The lipocalin-like domain-containing protein from Paenimyroides poses a problem of mixed chemistry: its site scatters aspartates and glutamates among aliphatic and aromatic side chains, so a binder must accommodate charge and nonpolar surface side by side. The starting design is a helical minibinder of 73 residues. All structures and binding effects here are calculated, and would have to be confirmed by experiment.

Target sequence: MKKVLLLLVAVSFSFVSCDKNDDNQVAEVSPIHGKWEVKSFNAEATVNGTPIPDEDLDFENVIGTVFEFKAGNTIAITTFDDFEEKWTTDTGTYVYYPSENKIDCTMTDVEDGTKYTQTMNIKLLNATNYNFNVTEEEKDGGDIYKLSMDINCEKVK

Starting binder: MSRAELEFLSRFVILIVYKKAGPDSPEYKEVKELLKSLSREERNQFFMEYMAGERKNVDRALELLRQIKAQSQ

In silico complex, binder last:
């Protein structure tokens, strides 16, 4: 039940455990629909709350990534793949939880068909800006390892 | 494993080695260098073997990374 298995299994289990809260939201036209381009980001890593220098982590530059939220709760994420030296697009589905300020995505990697999840914790969403946080955490031997990225997008015209 | 998962896992291994060996250790510096040099397929092999093993320490990480790089020569 380690991180890799948890990511694949947690995708399935998180979906099940989160999908039916007594929420007051039914699927409706959402302000998230459309294309959003990453214009800036800030990444942080901590061990037991103590920050690790950014230069030690070599976070991938995500500027230029495009998130497209489409009708039918579908999503496409277009990123630059350094190994293939091209832009690649993963597709998937999403569930928007406005009362929790989050979007849960279930994605398929276009290169090998592997499924993965991503939770976007919404910080700001309006007609022109979409800012969100992604956070991952791992525990080992009483230590807590945390990766966090704040991502700021603008609507593509 | 997807590229997104491999990227996150690579950073967690770096954090674990940072904590256990320290940022000034030759072990930490070697792990960072070797991880950065891996292809996607080599990263997938590393994480599948590292996570499957019972021994999850700095020495095991280095052992696997060195083995994988040697076989790619």
């Amino acid at each position: 039940m380690k991180k890799v298995l948890l990511l694949l299994v947690a995708v399935s289990f998180s979906f099940v455990s989160c999908d039916k809260n007594d929420d007051n939201q039914v699927a409706e036209v959402s302000p998230i629909h459309g294309k959003w381009e990453v214009k800036s980001f800030n990444a942080e890593a901590t061990v037991n709350g103590t920050p690790i220098p950014d230069e030690d982590l070599d976070f991938e530059n995500v500027i230029g990534t495009v998130f497209e939220f489409k009708a039918g709760n579908t999503i496409a994420i277009t990123t630059f793949d350094d190994f293939e030296e091209k832009w690649t697009t993963d597709t998937g589905t999403y569930v928007y939880y406005p009362s929790e300020n989050k979007i849960d995505c279930t994605m398929t990697d276009v290169e090998d068909g592997t499924k993965y999840t991503q939770t976007m914790n919404i910080k700001l969403l309006n007609a022109t800006n979409y800012n969100f946080n992604v956070t991952e955490e791992e525990k080992d031997g009483g230590d807590i390892y945390k990766l966090s990225m704040d991502i700021n997008c603008e609507k593509v015209k | 494993m997807s590229r997104a998962e491999l990227e996150f896992l690579s950073r967690f291994v770096i954090l674990i080695v940072y904590k256990k060996a320290g940022p000034d250790s030759p072990e930490y510096k070697e792990v960072k260098e070797l991880l950065k040099s891996l292809s996607r397929e080599e990263r997938n092999q590393f994480f599948m073997e590292y996570m499957a093993g019972e021994r999850k320490n700095v020495d095991r990480a280095l052992e696997l990374l060195r083995q994988i790089k040697a076989q790619s020569q």

Each step mutates the running best and is compared with it.

## Step 1: M1F

M1F leaves predicted affinity essentially unchanged. The binder's terminal methionine only grazes target D112 and T114, while phenylalanine rests against target K2 and L5. The new packing brings no evident benefit, and the starting design remains the running best.

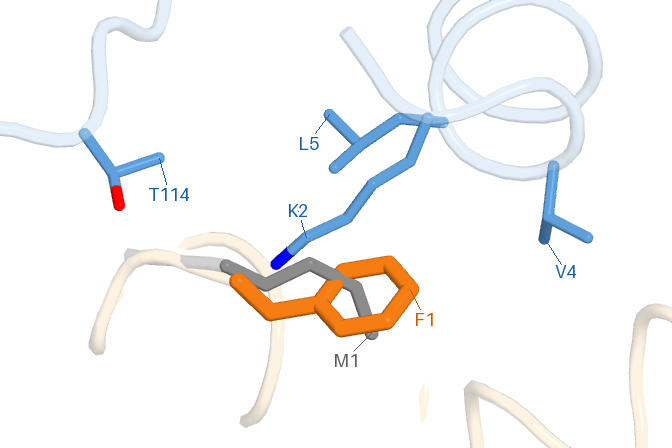
M1F near target K2, V4, L5 and T114, with the old side chain gray, the new one orange and target residues blue. The close-ups each come from a single predicted structure, whose polar contacts are dashed; the description keeps to bonds found in a majority of the models.

## Step 2: L15E and S39E

With L15E and S39E, predicted affinity decreases sharply. No reliable binding arrangement emerges. In the binder's first helix, L15 had nestled among target A45, I52, L57, Y145 and L147, whereas loop residue S39 only brushed target F83. A carboxylate in that nonpolar patch is the likelier cause, though neither mutation is tested alone.

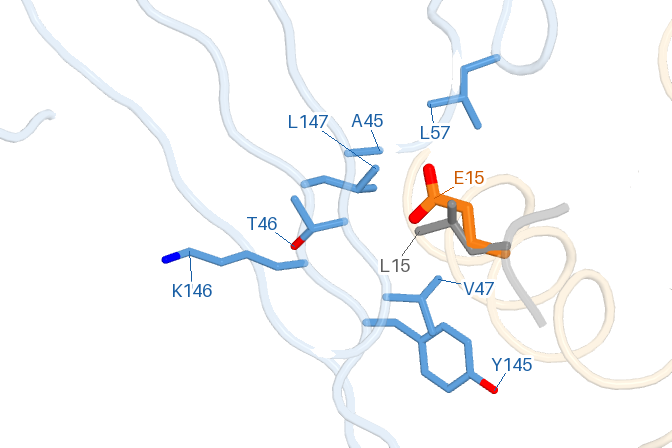
L15E overlaid on the earlier pose, among target A45, L57, Y145 and L147.

## Step 3: K19H and K56R

K19H with K56R increases predicted affinity, giving a new running best. In the first helix, histidine keeps the lysine's contacts with target V47 and Y145, and replaces its salt bridge to target D143 with packing and a hydrogen bond. A compact polar ring plausibly suits this mixed surface. Binder R56 makes only glancing contacts, but may share the credit.

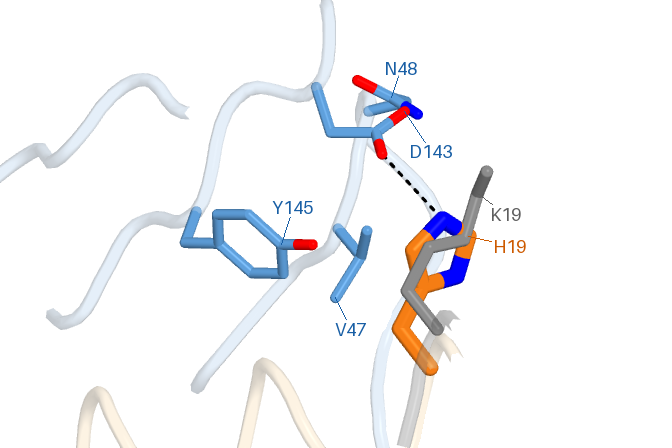
K19H beside target V47, N48, D143 and Y145.

## Step 4: L15F and R40D

Combining L15F and R40D causes a large decrease in predicted affinity. Again, the model cannot place the binder with confidence. Phenylalanine may crowd the leucine's niche, while aspartate in the third helix puts negative charge where R40 formed salt bridges with target D109, E111 and D112. Either could be responsible.

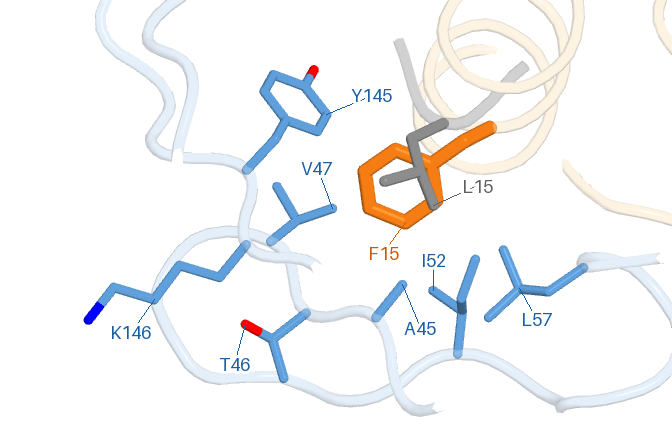
L15F among target A45, V47, I52, L57 and Y145.

## Step 5: R3Q and I16V

Predicted affinity decreases steeply with R3Q and I16V. At the start of the first helix, binder R3 hydrogen-bonds to target T79 and T88 and forms a salt bridge with target D81. Neutral glutamine retains only a backbone hydrogen bond to target D109. Since binder V16 still meets target Y145, the lost arginine is the stronger suspect.

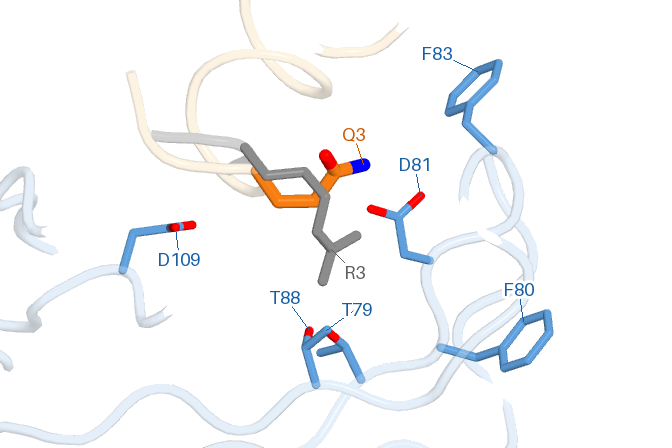
R3Q near target T79, D81, T88 and D109.

## Step 6: R11F

R11F increases predicted affinity and is carried forward. Both side chains reach from the first helix to target F59 and L147, but an aromatic ring probably matches these nonpolar partners better than a charged group does. Binder Y18 also gains a hydrogen bond to target D56.

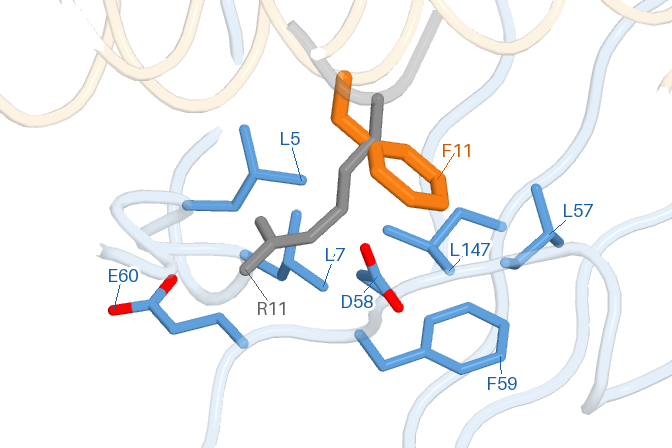
R11F beside target L57, F59 and L147.

## Step 7: E7K

Reversing a charge in the first helix with E7K decreases predicted affinity. The glutamate has no persistent partner here, and lysine merely skims target F80 and D82. Binder E5 and L15 lose packing elsewhere, but the contacts offer no clear explanation.

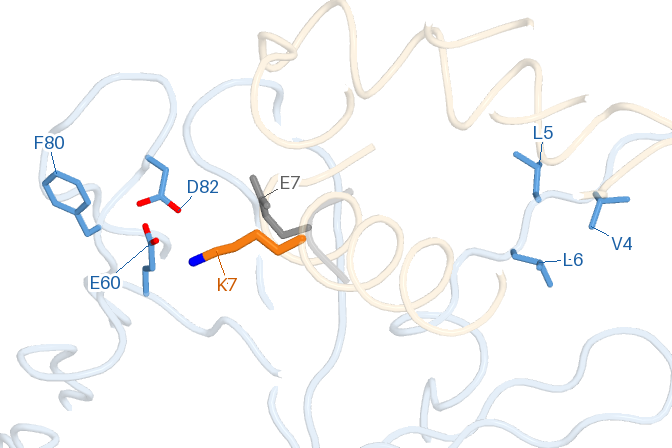
E7K near target E60, F80 and D82.

## Step 8: R3K

Under R3K, predicted affinity decreases. Lysine keeps the hydrogen bond to target T88, loses the one to T79, and moves its salt bridge from target D81 to D90. Positive charge alone seems insufficient: arginine's broad guanidinium group can probably engage these partners together more effectively.

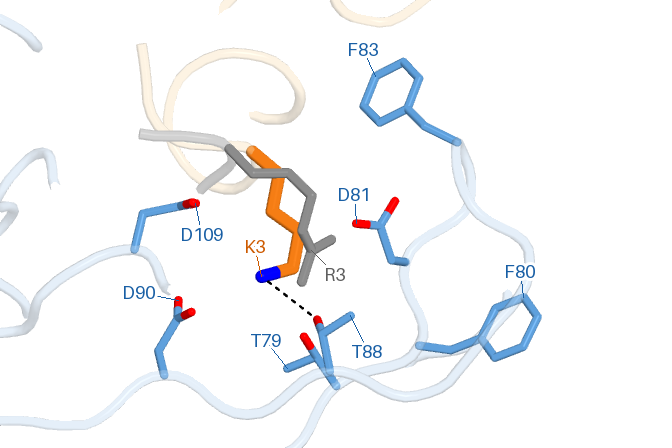
R3K among target T79, D81, T88 and D90.

## Step 9: E5K and Y18R

E5K and Y18R together increase predicted affinity and join the running best. Late in the first helix, arginine preserves the tyrosine's packing against target I52 and D56 while turning the hydrogen bond with D56 into a salt bridge. Binder K5 gives up contact with target Y116 and hardly reaches E138. The salt bridge is the more plausible source of the gain, although it is not isolated.

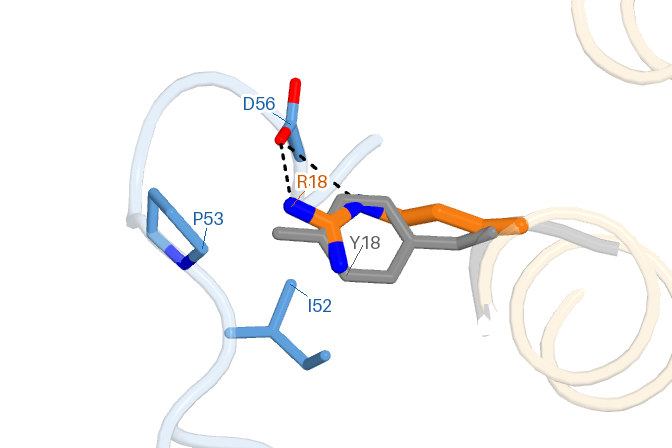
Y18R beside target I52, P53 and D56.

## Step 10: M1N and R18K

A large decrease in predicted affinity follows M1N with R18K. The binder shifts, and its K18 leaves target I52 and pairs with target D58 instead of D56. Binder R3 also loses its hydrogen bond to target T79. Position 1 remains peripheral, which tentatively points to the lysine.

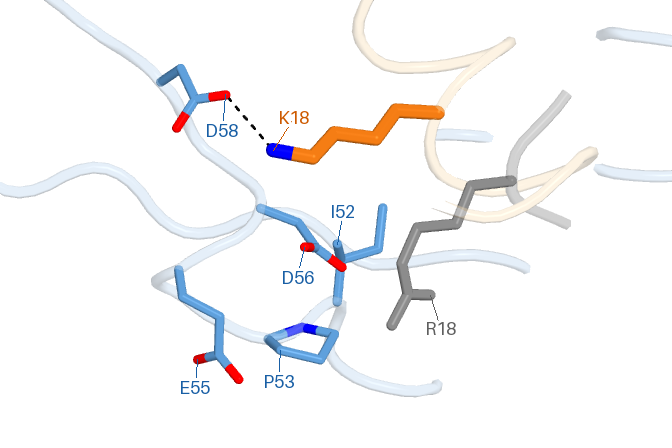
R18K near target I52, D56 and D58.

## Step 11: A4I and F11L

With A4I and F11L, predicted affinity decreases greatly. Binder A4 had sat against target Y116, but the bulkier isoleucine only grazes target Q118 as the binder moves. Leucine keeps target F59 and L147 while losing the ring's contacts with A45 and L57. This step cannot separate the two effects.

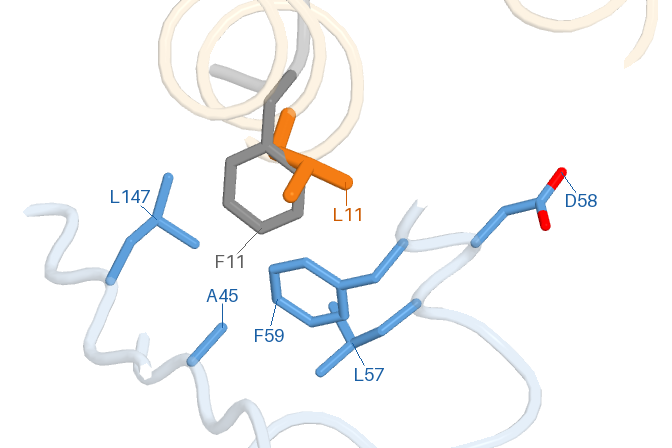
F11L among target A45, L57, F59 and L147.

## Step 12: R3I and F12N

R3I paired with F12N sharply decreases predicted affinity. Isoleucine sustains none of the arginine's polar contacts. Binder F12 had spread across target E136 to E138 and Y145 to L147, whereas the small, polar asparagine reaches only E138. The binder is displaced, and both losses may contribute.

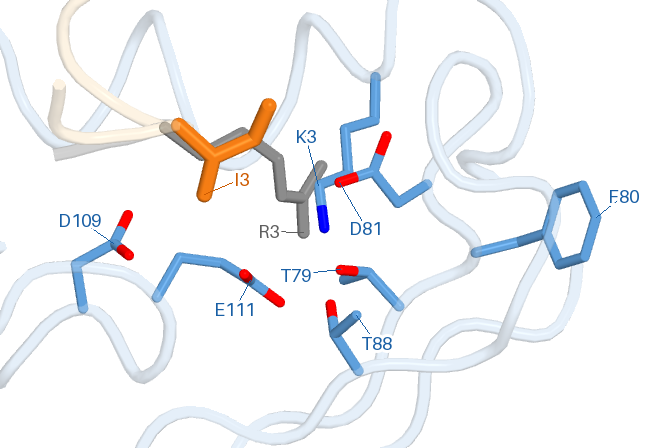
R3I near target T79, D81, T88 and D109.

## Step 13: R3L and R18Y

Predicted affinity decreases heavily when R3L accompanies R18Y. The binder changes position, leaving its L3 in faint contact with target V62, T65 and T79. Binder Y18 trades the salt bridge with target D56 for a hydrogen bond. Earlier running bests carried that tyrosine, so losing R3 probably matters more.

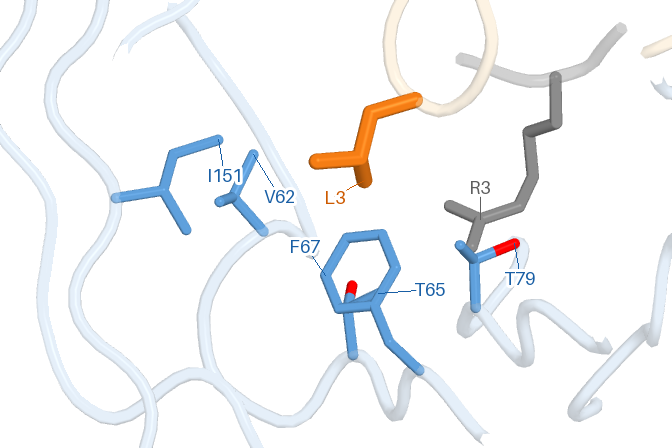
R3L near target V62, T65 and T79, with the old binder overlaid on the new pose.

## Step 14: F11L and Y28F

F11L with Y28F holds predicted affinity about level. Binder L11 again loses target A45 and L57, but this time binder L15 picks up both, and F28 in the second helix settles against target D56. Leucine thus appears tolerable, implicating A4I in step 11 unless Y28F compensates here. The running best is unchanged.

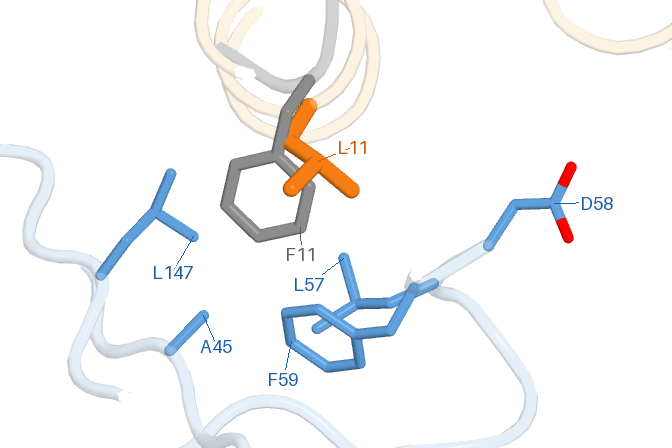
F11L, in the variant carrying Y28F, beside target A45, L57, F59 and L147.

## Step 15: R18G, P23L, Y28K and L38F

Together, R18G, P23L, Y28K and L38F produce a large decrease in predicted affinity. Glycine forfeits the contacts with target I52 and D56 and may weaken the first helix. The other mutated positions have little or no target contact before or after. The binding geometry changes, and R18G is a reasonable but unproven cause.

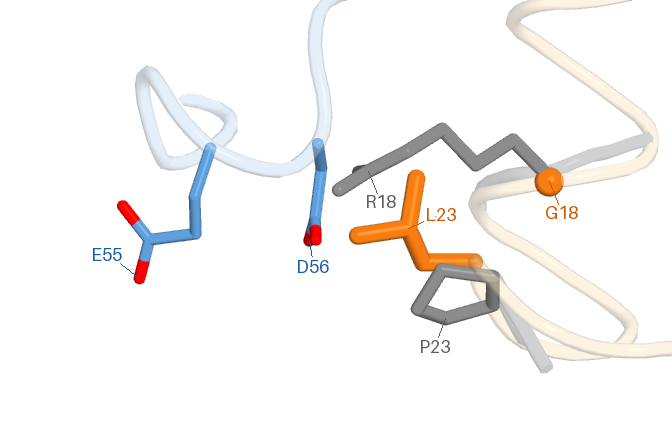
R18G and P23L near target E55 and D56, with the old binder overlaid on the new pose.

## Step 16: A4P and I16R

A4P and I16R decrease predicted affinity. Binder R16 keeps the packing on target D140 and Y145 and adds salt bridges to E138 and D140. However, binder position 4 moves from target Y116 to E136, and binder R3 loses target T79 as the complex rearranges. Proline may disturb the start of the helix enough to outweigh the new charge pairs.

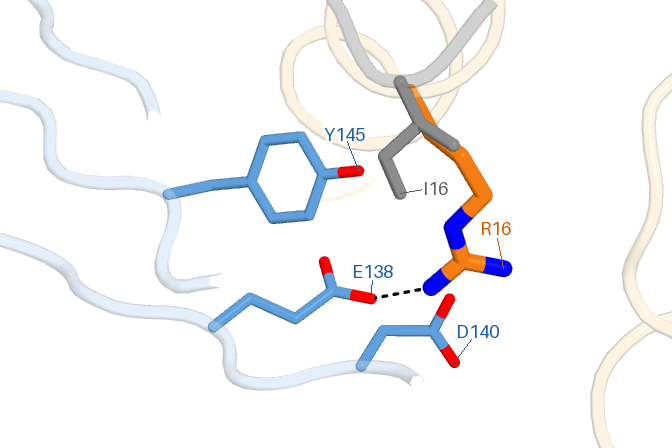
I16R beside target E138, D140 and Y145.

## Step 17: M1L, K5E, L9K and L38M

Predicted affinity increases with M1L, K5E, L9K and L38M, and all are retained. In the first helix, K9 forms a salt bridge with target E138 where leucine had no lasting contact, and the restored E5 again lies against target Y116. Binder positions 1 and 38 stay marginal. The helix mutations offer the readiest explanation, though neither can be credited alone.

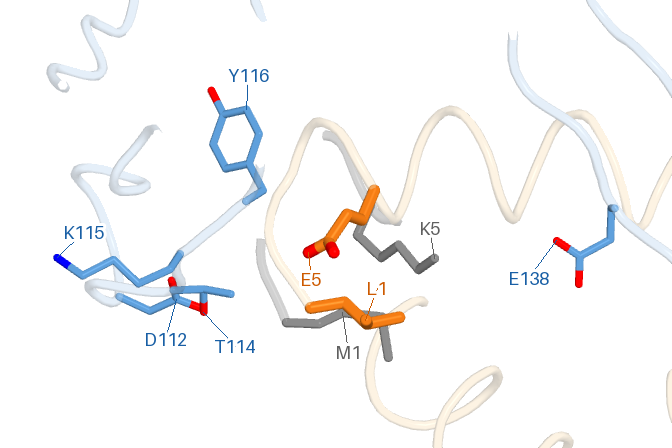
K5E and M1L near target D112, T114, Y116 and E138.

## Step 18: R3W

R3W decreases predicted affinity by a wide margin. Tryptophan leans on target V62 and T79, abandoning the arginine's salt bridge, here with target E60, and its hydrogen bonds. The binder shifts and its K9 loses target E138. Aromatic bulk appears unable to replace these polar interactions.

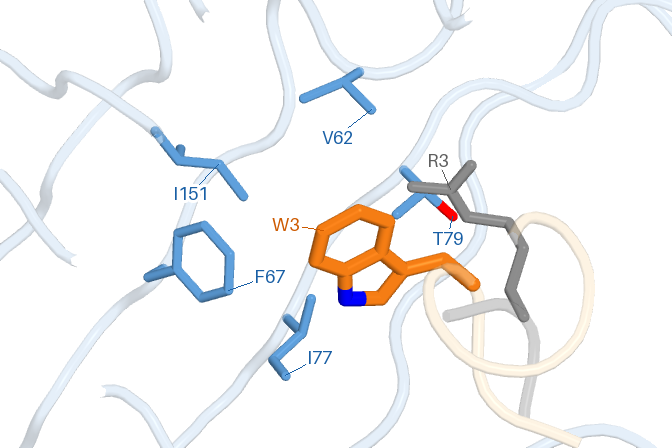
R3W near target V62, F67 and T79, with the old binder overlaid on the new pose.

## What the target asks of a binder

The best design overall comes from step 17. It carries M1L, L9K, R11F, Y18R, K19H, L38M and K56R, with a confidently modelled interface and a predicted affinity far above that of the start.

Final binder: LSRAELEFKSFFVILIVRHKAGPDSPEYKEVKELLKSMSREERNQFFMEYMAGERRNVDRALELLRQIKAQSQ

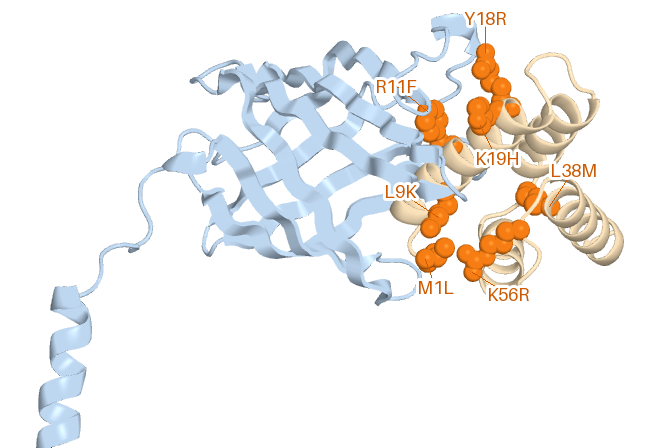
The final complex, with the target pale blue, the binder pale orange and side chains that differ from the start as orange spheres.

The predictions favor a first helix with a nonpolar middle, in which binder F11, F12 and L15 cover target A45, I52, L57, F59, Y145 and L147. Around it, they favor arginine at binder position 3, reaching target T79 and neighboring carboxylates, and at position 18, facing target D56. Binder H19 beside target D143, K9 opposite E138 and R40 near D109, E111 and D112 complete the pattern, though each rests on combined mutations.

The clearest change to avoid is replacing R3, even with lysine. Combined mutations also caution against bulk or proline at position 4, a small polar residue at 12, an acid or an aromatic ring at 15, and an acid at 40. Despite the site's acidity, the predictions favor positive charge only where it is well placed: position 7 fares better with glutamate than lysine, and position 11 with phenylalanine than arginine.